Biochemist: The target is a WXG100 family type VII secretion target from Eubacteriales.

Target sequence: MLKTVNIDCIRLREKAADAEMLCGQIKNIRERTERCVIGLCGEWQGAAEKAYSGKILYVGKQFKKVEEVIDRISRIMSELSDEYEELDDTIGSVIKSI

Starting antibody Fv: VH: QVQLQESGPGLVKPSETLSLTCTVSGGSVSESFIDWGWIRQPPGKGLEWIGSISYEGRTYYNPSLKSRVTISVDTSKNQFSLKMNSMTAADTAVYYCARLYRERGGPGYPRGGIYFDYWGQGTLVTVSS VL: QSALTQPPSVSGAPGQRVAISCTGSSANIGLGYGVHWYQQLPRTAPKLLIYGNNKRPSGVPDRFSGSQSGTSASLVITGLQPEDEADYFCQSSHSSRYRIVFGTGTKVTVL

Computed backbone of the complex, before any changes:
């Protein structure tokens, strides 16, 4: 059985923009956290500091991967909306030319 | 500060393939949220976007050129490249590589933007027998 | 590919004001994409001059300003200087943010 796919291009673009905004917010928080850790490394020395800094930087790397996934999804949603509108316009033109 | 430098042959024979490389310094070609682009300018004429590649390798091409253009990235050399098949005299131009930056929407432009913040110096490619 | 339309040339004396139009359509600027401007001095690469309709990068003098209304945009140069003699290009997106379109270009001549 074929599945029906309905695409609301306006709503899809709105969700792509929302995802990009969320990505920017996560990136801002991650970058602020990283600056804080770098400041601690300049004030602190020793094994406890290195262990703490390593964990925070590792968490930062994981958030960066999440940001990149969200960004990829946002691009795909935007491209699907563009592709669907181009196809719809093409079909409409063909129908009118009959 | 990011710097870009085009390299490749200045002369290409008709029907052959142009191969250009852009070397990125002062930054990474895989930097998140950054895209990389190729633009050309025939002598005495305007700018034409050829195509772009995202930091994850997703490509976007000018529809008029799409059938003969391939853009790729080499993260190990910090480079991105342009291949353009079936060159003709009409393809004679200065070729630029550039960095693309995405901007979130604002007043008057709710869908955002994408713009070229750093450009290479350009390399002239002549298509001649 | 559709280009954004610019006048081929404009001119002014030093100290004067010149304006460069960038006319798009409902498929580009009118869809809500930003307009960016580049200055290309003779025999050099283009350089970003204005982004996001009206923002100046660091190092660009405040005599350069941009605006957007409807499907069109404008670059204004006040207090025209001899070093402003260059080609100016607008740029936006067409249909998709990632599909880039340039203006036809405007040569500014300082008299």
């Amino acid at each position: 059985m074929l599945k029906t796919v309905n695409i609301d291009c306006i709503r899809l673009r709105e969700k792509a923009a929302d995802a990009e905004m969320l990505c920017g917010q996560i990136k801002n928080i991650r970058e602020r956290t990283e600056r804080c850790v770098i400041g601690l490394c300049g004030e602190w020395q020793g094994a406890a500091e290195k262990a703490y800094s390593g964990k925070i930087l590792y968490v930062g790397k994981q958030f960066k991967k999440v940001e990149e996934v969200i960004d990829r999804i946002s691009r795909i949603m935007s491209e699907l909306s563009d592709e669907y509108e181009e196809l719809d316009d093409t079909i409409g033109s063909v129908i009118k030319s009959i | 500060q990011v710097q870009l430098q085009e390299s490749g042959p200045g002369l290409v024979k008709p029907s052959e393939t142009l191969s250009l490389t852009c070397t990125v310094s002062g930054g990474s070609v895989s930097e998140s949220f950054i895209d990389w682009g190729w633009i050309r300018q025939p002598p005495g004429k305007g700018l034409e976007w050829i195509g772009s590649i995202s930091y994850e390798g997703r490509t976007y091409y000018n529809p008029s050129l799409k059938s003969r253009v391939t853009i790729s990235v080499d993260t190990s050399k910090n480079q991105f490249s342009l291949k353009m098949n079936s060159m003709t005299a009409a393809d004679t131009a200065v070729y630029y590589c550039a960095r693309l930056y995405r901007e979130r929407g604002g007043p008057g432009y709710p869908r955002g933007g994408i713009y070229f913040d750093y450009w290479g110096q350009g390399t002239l490619v002549t298509v001649s027998s | 590919q559709s280009a954004l339309t610019q006048p081929p040339s404009v001119s002014g004396a030093p100290g004067q004001r010149v304006a460069i139009s960038c006319t798009g359509s409902s498929a580009n600027i009118g869809l809500g994409y930003g307009v960016h401007w580049y200055q290309q001095l003779p025999r050099t690469a283009p350089k970003l001059l204005i982004y996001g309709n009206n923002k100046r990068p660091s190092g660009v003098p405040d005599r350069f300003s941009g605006s957007q209304s409807g499907t069109s945009a404008s670059l204004v140069i006040t207090g025209l200087q001899p070093e402003d003699e260059a080609d100016y290009f607008c740029q936006s997106s067409h249909s998709s943010r990632y599909r880039i379109v340039f203006g036809t270009g405007t040569k500014v001549t300082v008299l």

Structural biologist: Every structure and every verdict on binding here comes from a computed prediction of the interface, not from a measurement.

Biochemist: Numbering sequentially along each chain, what does heavy R102Q do?

Structural biologist: Heavy R102, in CDR-H3, forms salt bridges with target E20 and D71 but lies near the positive target R75. The variant outperforms the starting design in silico and becomes the baseline. Glutamine hydrogen-bonds to R75, while heavy R104 picks up target E20 and framework heavy K66 pairs with target E86. Relieving the repulsion while a neighbour takes over E20 probably outweighs the lost bridges.

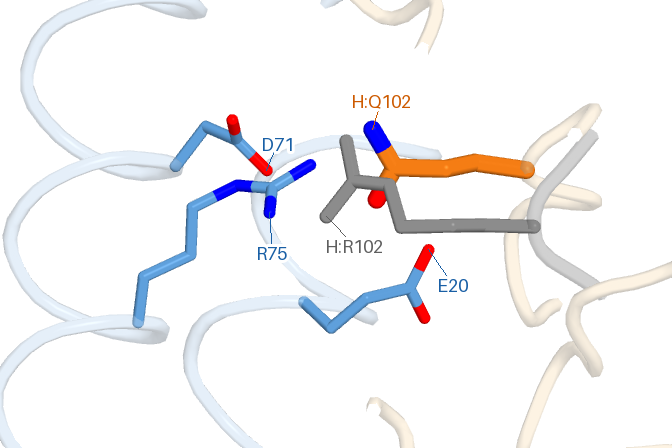
Heavy R102Q, with the old side chain in gray, the new one in orange, and target E20, D71 and R75 in blue. These views use one predicted model apiece and draw its polar contacts as dashes; some don't hold up in repeat predictions, and the text doesn't count them.

Biochemist: What about light S96G, in CDR-L3?

Structural biologist: The serine hydrogen-bonds to target D82. Without it the modelled interface holds about level, so the baseline stays. Glycine only grazes target R13, S78 and D82, which suggests that the hydrogen bond contributes little.

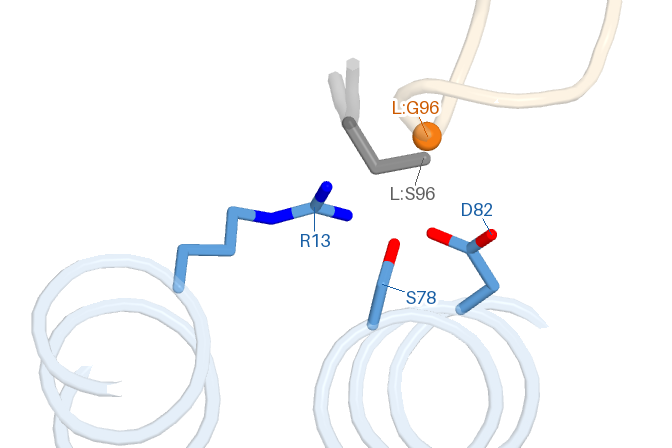
Light S96G beside target R13, S78 and D82.

Biochemist: And next door, light R97G?

Structural biologist: That arginine lies against target E20 and forms a salt bridge with it. The edit is expected to hurt badly, and no reliable binding arrangement emerges. I infer that the long, positive side chain anchors the loop to this acidic spot.

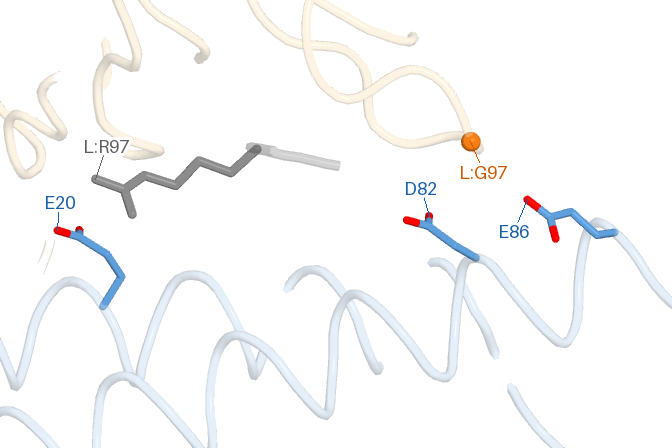
Light R97G, overlaid on the baseline pose, with target E20, D82 and E86.

Biochemist: How does heavy D35L fare?

Structural biologist: Heavy D35, in CDR-H1, makes a salt bridge with target R75. The modelled interface deteriorates sharply, and the antibody cannot be placed with confidence. Leucine is similar in size but nonpolar, so it probably leaves the charge of R75 poorly compensated.

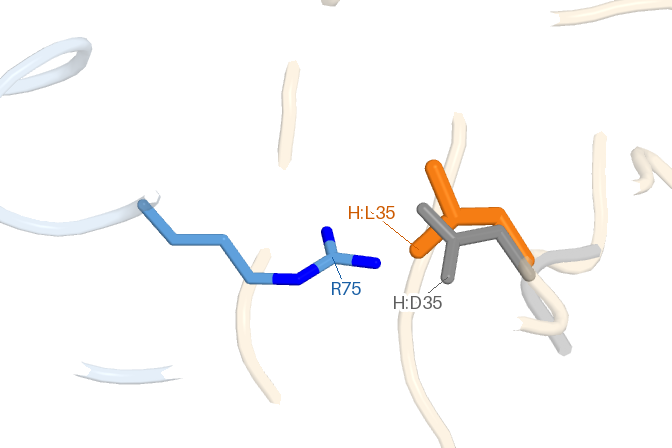
Heavy D35L, superimposed on the baseline pose, facing target R75.

Biochemist: What happens with light Y98G?

Structural biologist: This CDR-L3 tyrosine rests against target R75 and S78. The variant underperforms by a wide margin in silico. Glycine keeps no consistent contact, heavy Y60 loses its hydrogen bond to R75, and heavy R104 lets go of target C23 and E67. The ring seems to support contacts well beyond its own.

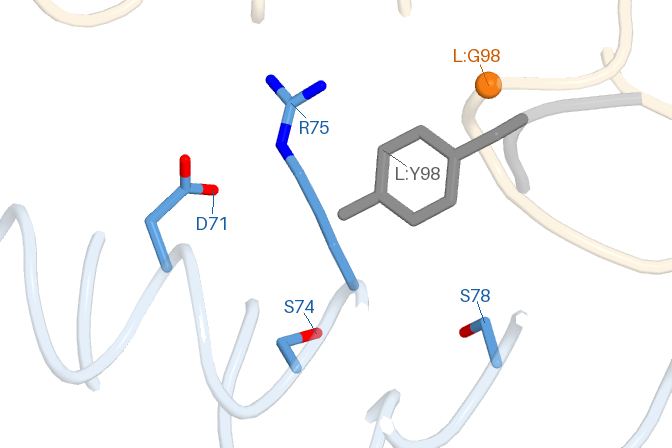
Light Y98G with target D71, S74, R75 and S78.

Biochemist: Heavy S54T adds a methyl group in CDR-H2. What comes of that?

Structural biologist: The serine only brushes target R75, yet the edit is expected to hurt severely. No convincing pose remains. The contacts don't explain this, though a branched side chain might crowd the neighbouring residues that hold R75.

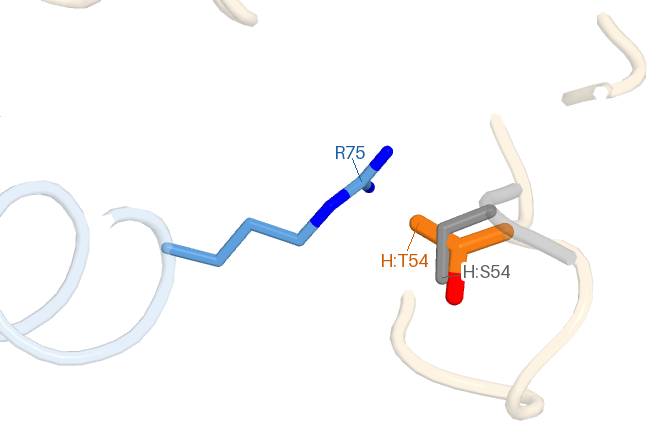
Heavy S54T near target R75.

Biochemist: Back at the tyrosine, what does light Y98S give?

Structural biologist: It replaces the ring lying on target R75 and S78 with a small polar group. The modelled interface deteriorates, though less than with glycine. Serine hardly reaches R75, and heavy R58 stops leaning on that residue. Light R97 gains a bridge to target D71 but also approaches the positive R75. A hydroxyl apparently cannot replace the ring's broad surface.

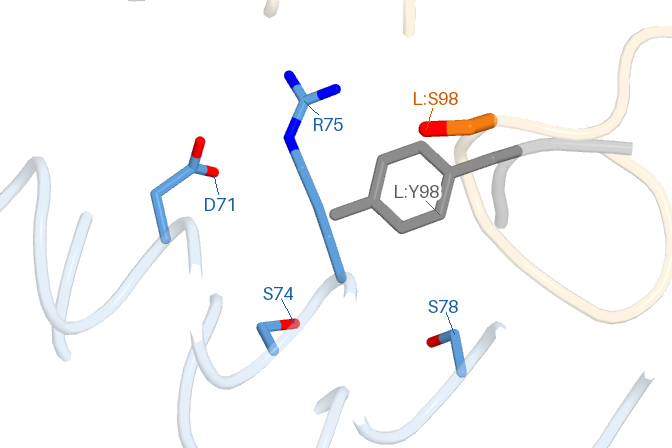
Light Y98S with target D71, S74, R75 and S78.

Biochemist: And light S96D?

Structural biologist: Here an acid replaces the serine that hydrogen-bonds to target D82. This variant underperforms in silico. Aspartate touches target S78 but puts negative charge beside D82, and the bridge between heavy K66 and target E86 disappears. Since glycine is tolerated, repulsion is a likelier cause than the missing hydrogen bond.

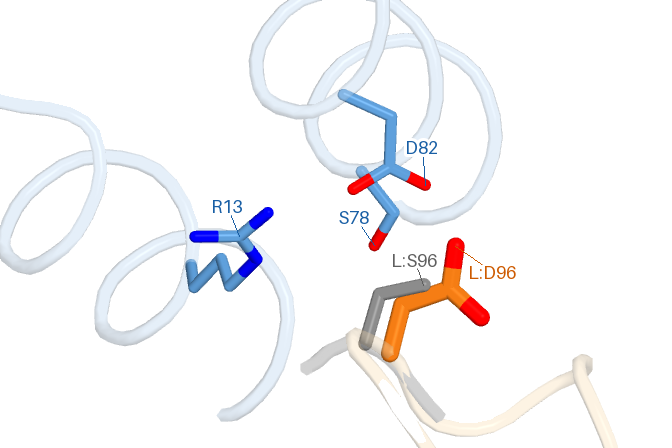
Light S96D beside target R13, S78 and D82.

Biochemist: What does heavy F33W do in CDR-H1?

Structural biologist: The phenylalanine lies across target K64, E67, E68 and D71. Enlarging it is expected to hurt. Tryptophan keeps the acidic residues and trades K64 for target C23, but heavy R104 loses its salt bridges to target E20, E67 and D71. The bigger ring may get in that arginine's way.

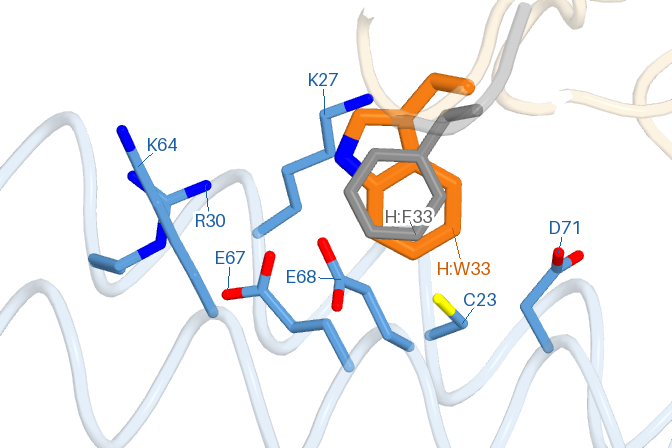
Heavy F33W among target C23, K27, R30, K64, E67, E68 and D71.

Biochemist: How about heavy D35Y?

Structural biologist: This swaps the aspartate paired with target R75 for an aromatic ring. In silico the variant underperforms drastically, with no trustworthy pose. Tyrosine and leucine differ in shape but both lack the negative charge, which points to the salt bridge as the important feature.

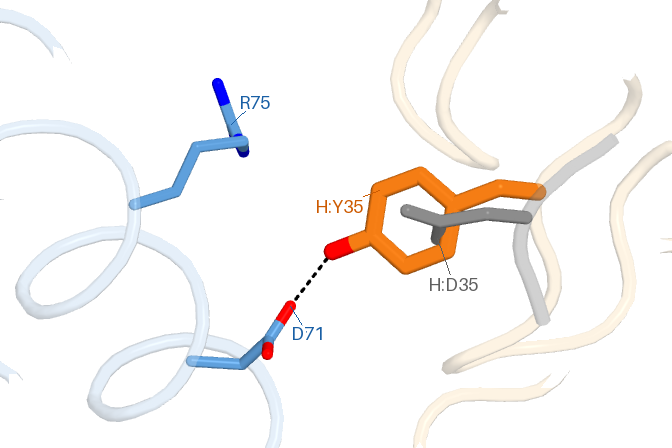
Heavy D35Y near target D71 and R75.

Biochemist: And heavy F33N?

Structural biologist: A small amide takes the place of the ring covering target K64, E67, E68 and D71. The modelled interface deteriorates greatly, and the prediction settles on no clear arrangement. Phenylalanine probably packs against the carbon portions of these charged side chains, a surface asparagine cannot cover.

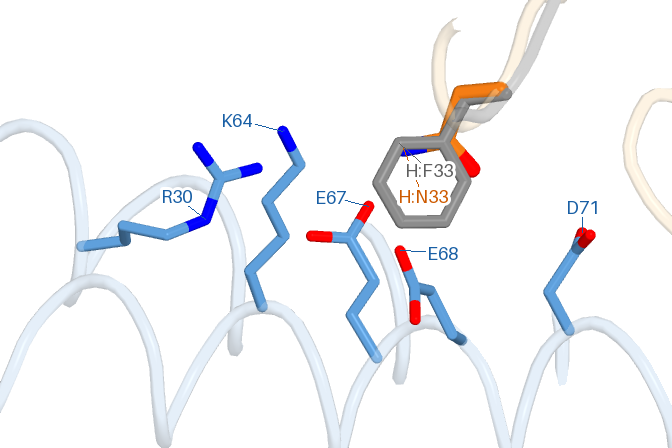
Heavy F33N, overlaid on the baseline pose, with target R30, K64, E67, E68 and D71.

Biochemist: What does heavy G112W do in CDR-H3?

Structural biologist: The glycine has no lasting contact with the target. This edit is expected to help, and the variant becomes the baseline, carrying heavy R102Q with it. Tryptophan hydrogen-bonds to the backbone of target E20 and nestles against E20, C23 and K27. The pose shifts: heavy F33 leaves target K64 for C23 and K27, and heavy R104 leaves E20 and C23 for K27. The indole likely fills unused helix surface, although the rearrangement may contribute too.

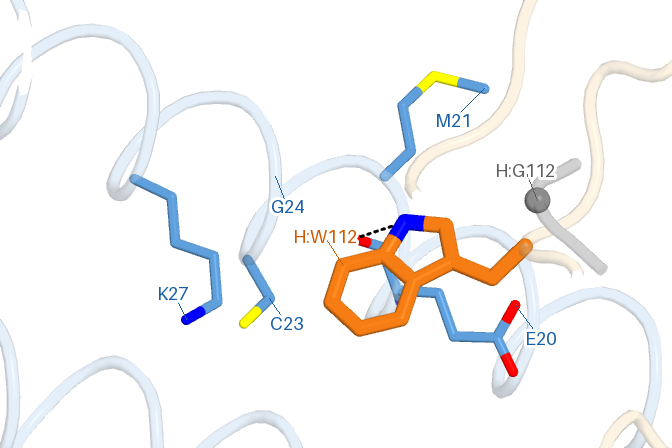
Heavy G112W with target E20, M21, C23, G24 and K27.

Biochemist: From there, what about its neighbour, heavy R111G?

Structural biologist: In this baseline the arginine rests on target A17. The variant underperforms in silico. Glycine makes no steady contact and the pose moves again, taking heavy F33 off target C23 and K27 despite new hydrogen bonds elsewhere. The arginine may steady the loop through packing, and glycine may also make it too flexible.

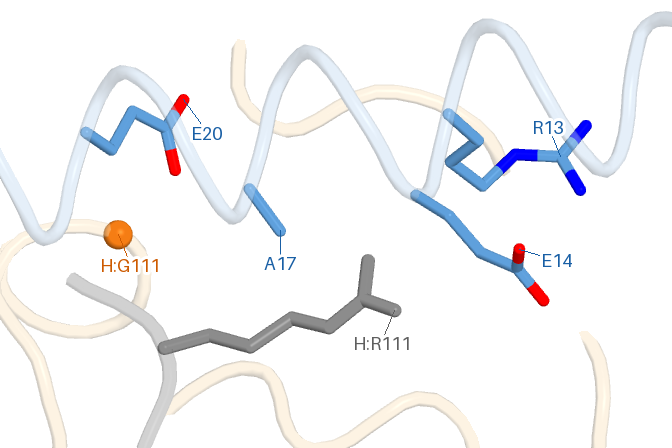
Heavy R111G with target R13, E14, A17 and E20.

Biochemist: How does heavy Q102Y compare?

Structural biologist: The glutamine now only skims target D71 and R75. With tyrosine, the modelled interface deteriorates. The ring makes little contact with target E20 and C23, while heavy W112 loses its backbone hydrogen bond and heavy R104 comes near the positive target R35. Bulk here seems to disturb the loop and offer little in return.

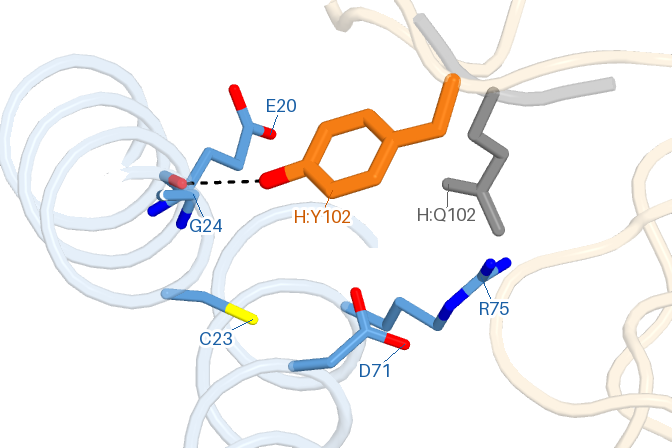
Heavy Q102Y with target E20, C23, G24, D71 and R75.

Biochemist: What does heavy S54T do on this baseline?

Structural biologist: The serine is still only just in touch with target R75. Again the variant falls far short in silico and has no dependable pose. Seeing this in both backgrounds suggests a tight local constraint, but the contacts don't reveal it.

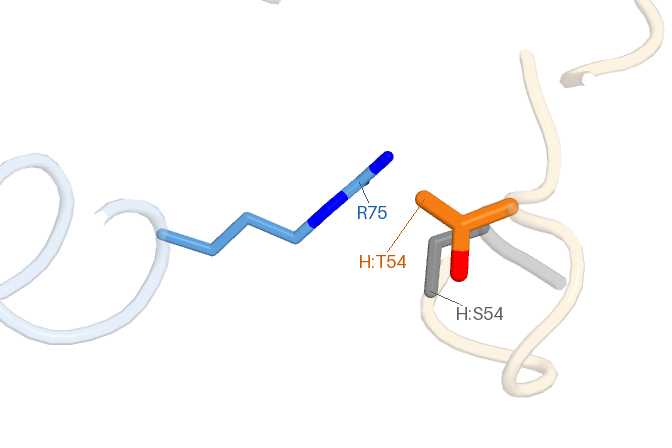
Heavy S54T near target R75.

Biochemist: And light R97G in this background?

Structural biologist: The arginine now lies on target E20 and bridges both E20 and D71, although it is near target R75. Removing it is expected to hurt considerably. A pose survives, but glycine holds nothing, and heavy F33 and R104 both lose target K27. Light Y98 gains a hydrogen bond to E20, apparently a poor substitute for the charge pairing.

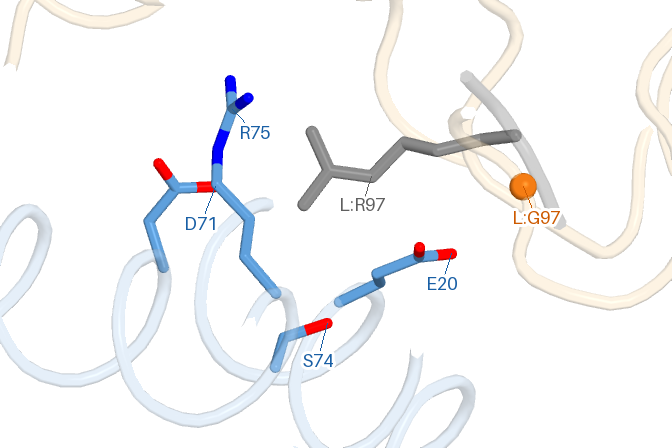
Light R97G with target E20, D71, S74 and R75.

Biochemist: What about light R97A?

Structural biologist: It removes the same bridges to target E20 and D71 while keeping a less flexible backbone than glycine. The modelled interface deteriorates steeply, leaving no credible pose. So glycine's flexibility is unlikely to be the whole explanation, and the arginine's reach and charge probably matter.

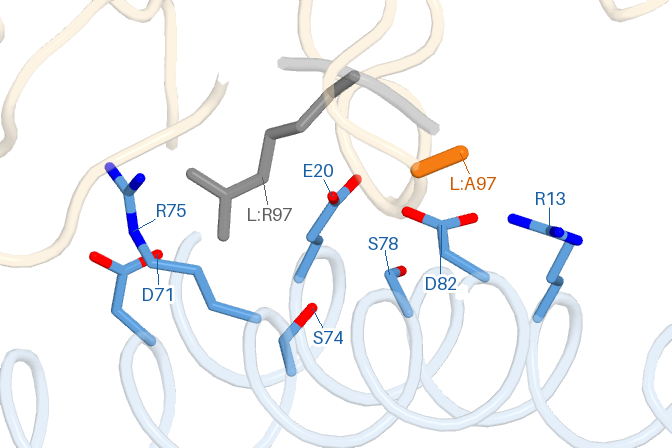
Light R97A, superimposed on the baseline pose, with target R13, E20, D71, S74, R75, S78 and D82.

Biochemist: And light Y98D?

Structural biologist: The tyrosine now lies against target S78 and E79, hydrogen-bonding to their backbone and to target D82. The variant underperforms heavily in silico, and its placement is uncertain. Aspartate gives up the ring, as glycine and serine do, and presumably adds repulsion from E79 and D82.

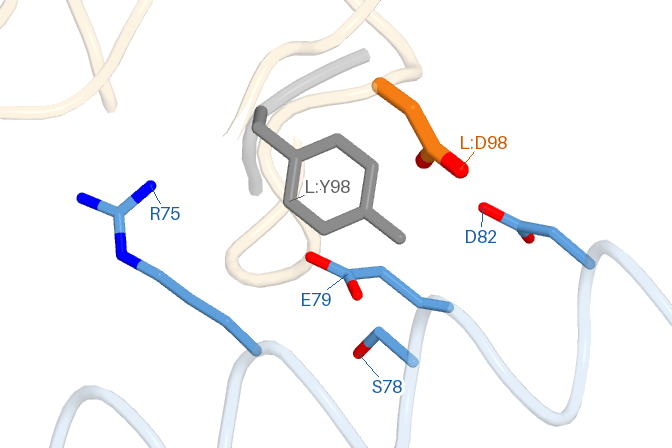
Light Y98D, overlaid on the baseline pose, with target R75, S78, E79 and D82.

Biochemist: Which design comes out best overall?

Structural biologist: The one with heavy R102Q and heavy G112W. It far outperforms the starting design in silico, though its predicted interface carries only moderate confidence.

Final sequence: VH: QVQLQESGPGLVKPSETLSLTCTVSGGSVSESFIDWGWIRQPPGKGLEWIGSISYEGRTYYNPSLKSRVTISVDTSKNQFSLKMNSMTAADTAVYYCARLYQERGGPGYPRWGIYFDYWGQGTLVTVSS VL: QSALTQPPSVSGAPGQRVAISCTGSSANIGLGYGVHWYQQLPRTAPKLLIYGNNKRPSGVPDRFSGSQSGTSASLVITGLQPEDEADYFCQSSHSSRYRIVFGTGTKVTVL

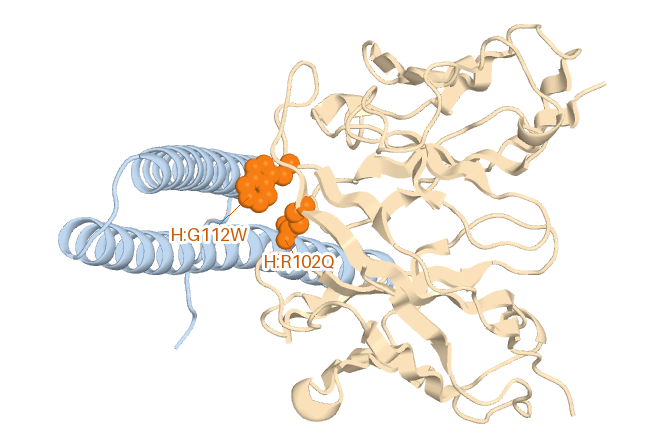
The final complex, with the target in pale blue, the antibody in pale orange, and side chains that differ from the start as orange spheres.

Biochemist: So what does this target want from a binder?

Structural biologist: The predictions favor well-placed charges and fitted aromatic rings against its helices. They call for an acid at heavy 35 to meet target R75, and an arginine at light 97 to reach target E20 and D71. They favor phenylalanine at heavy 33 over target E67, E68 and D71, tyrosine at light 98 by target S78, E79 and D82, and tryptophan at heavy 112 against target E20, C23 and K27. Heavy Y55, E56, R58, Y60, K66 and R104 add hydrogen bonds and salt bridges, but no variant tests them directly.

Around those anchors, the predictions prefer a neutral, moderately sized glutamine at heavy 102, arginine at heavy 111 and serine at heavy 54, while light 96 accepts serine or glycine. They argue against acids beside target D82, a positive charge at heavy 102 near target R75, stripping back the anchoring side chains, and extra bulk at heavy 33, 54 or 102, where even a lightly touching residue can have little room to grow.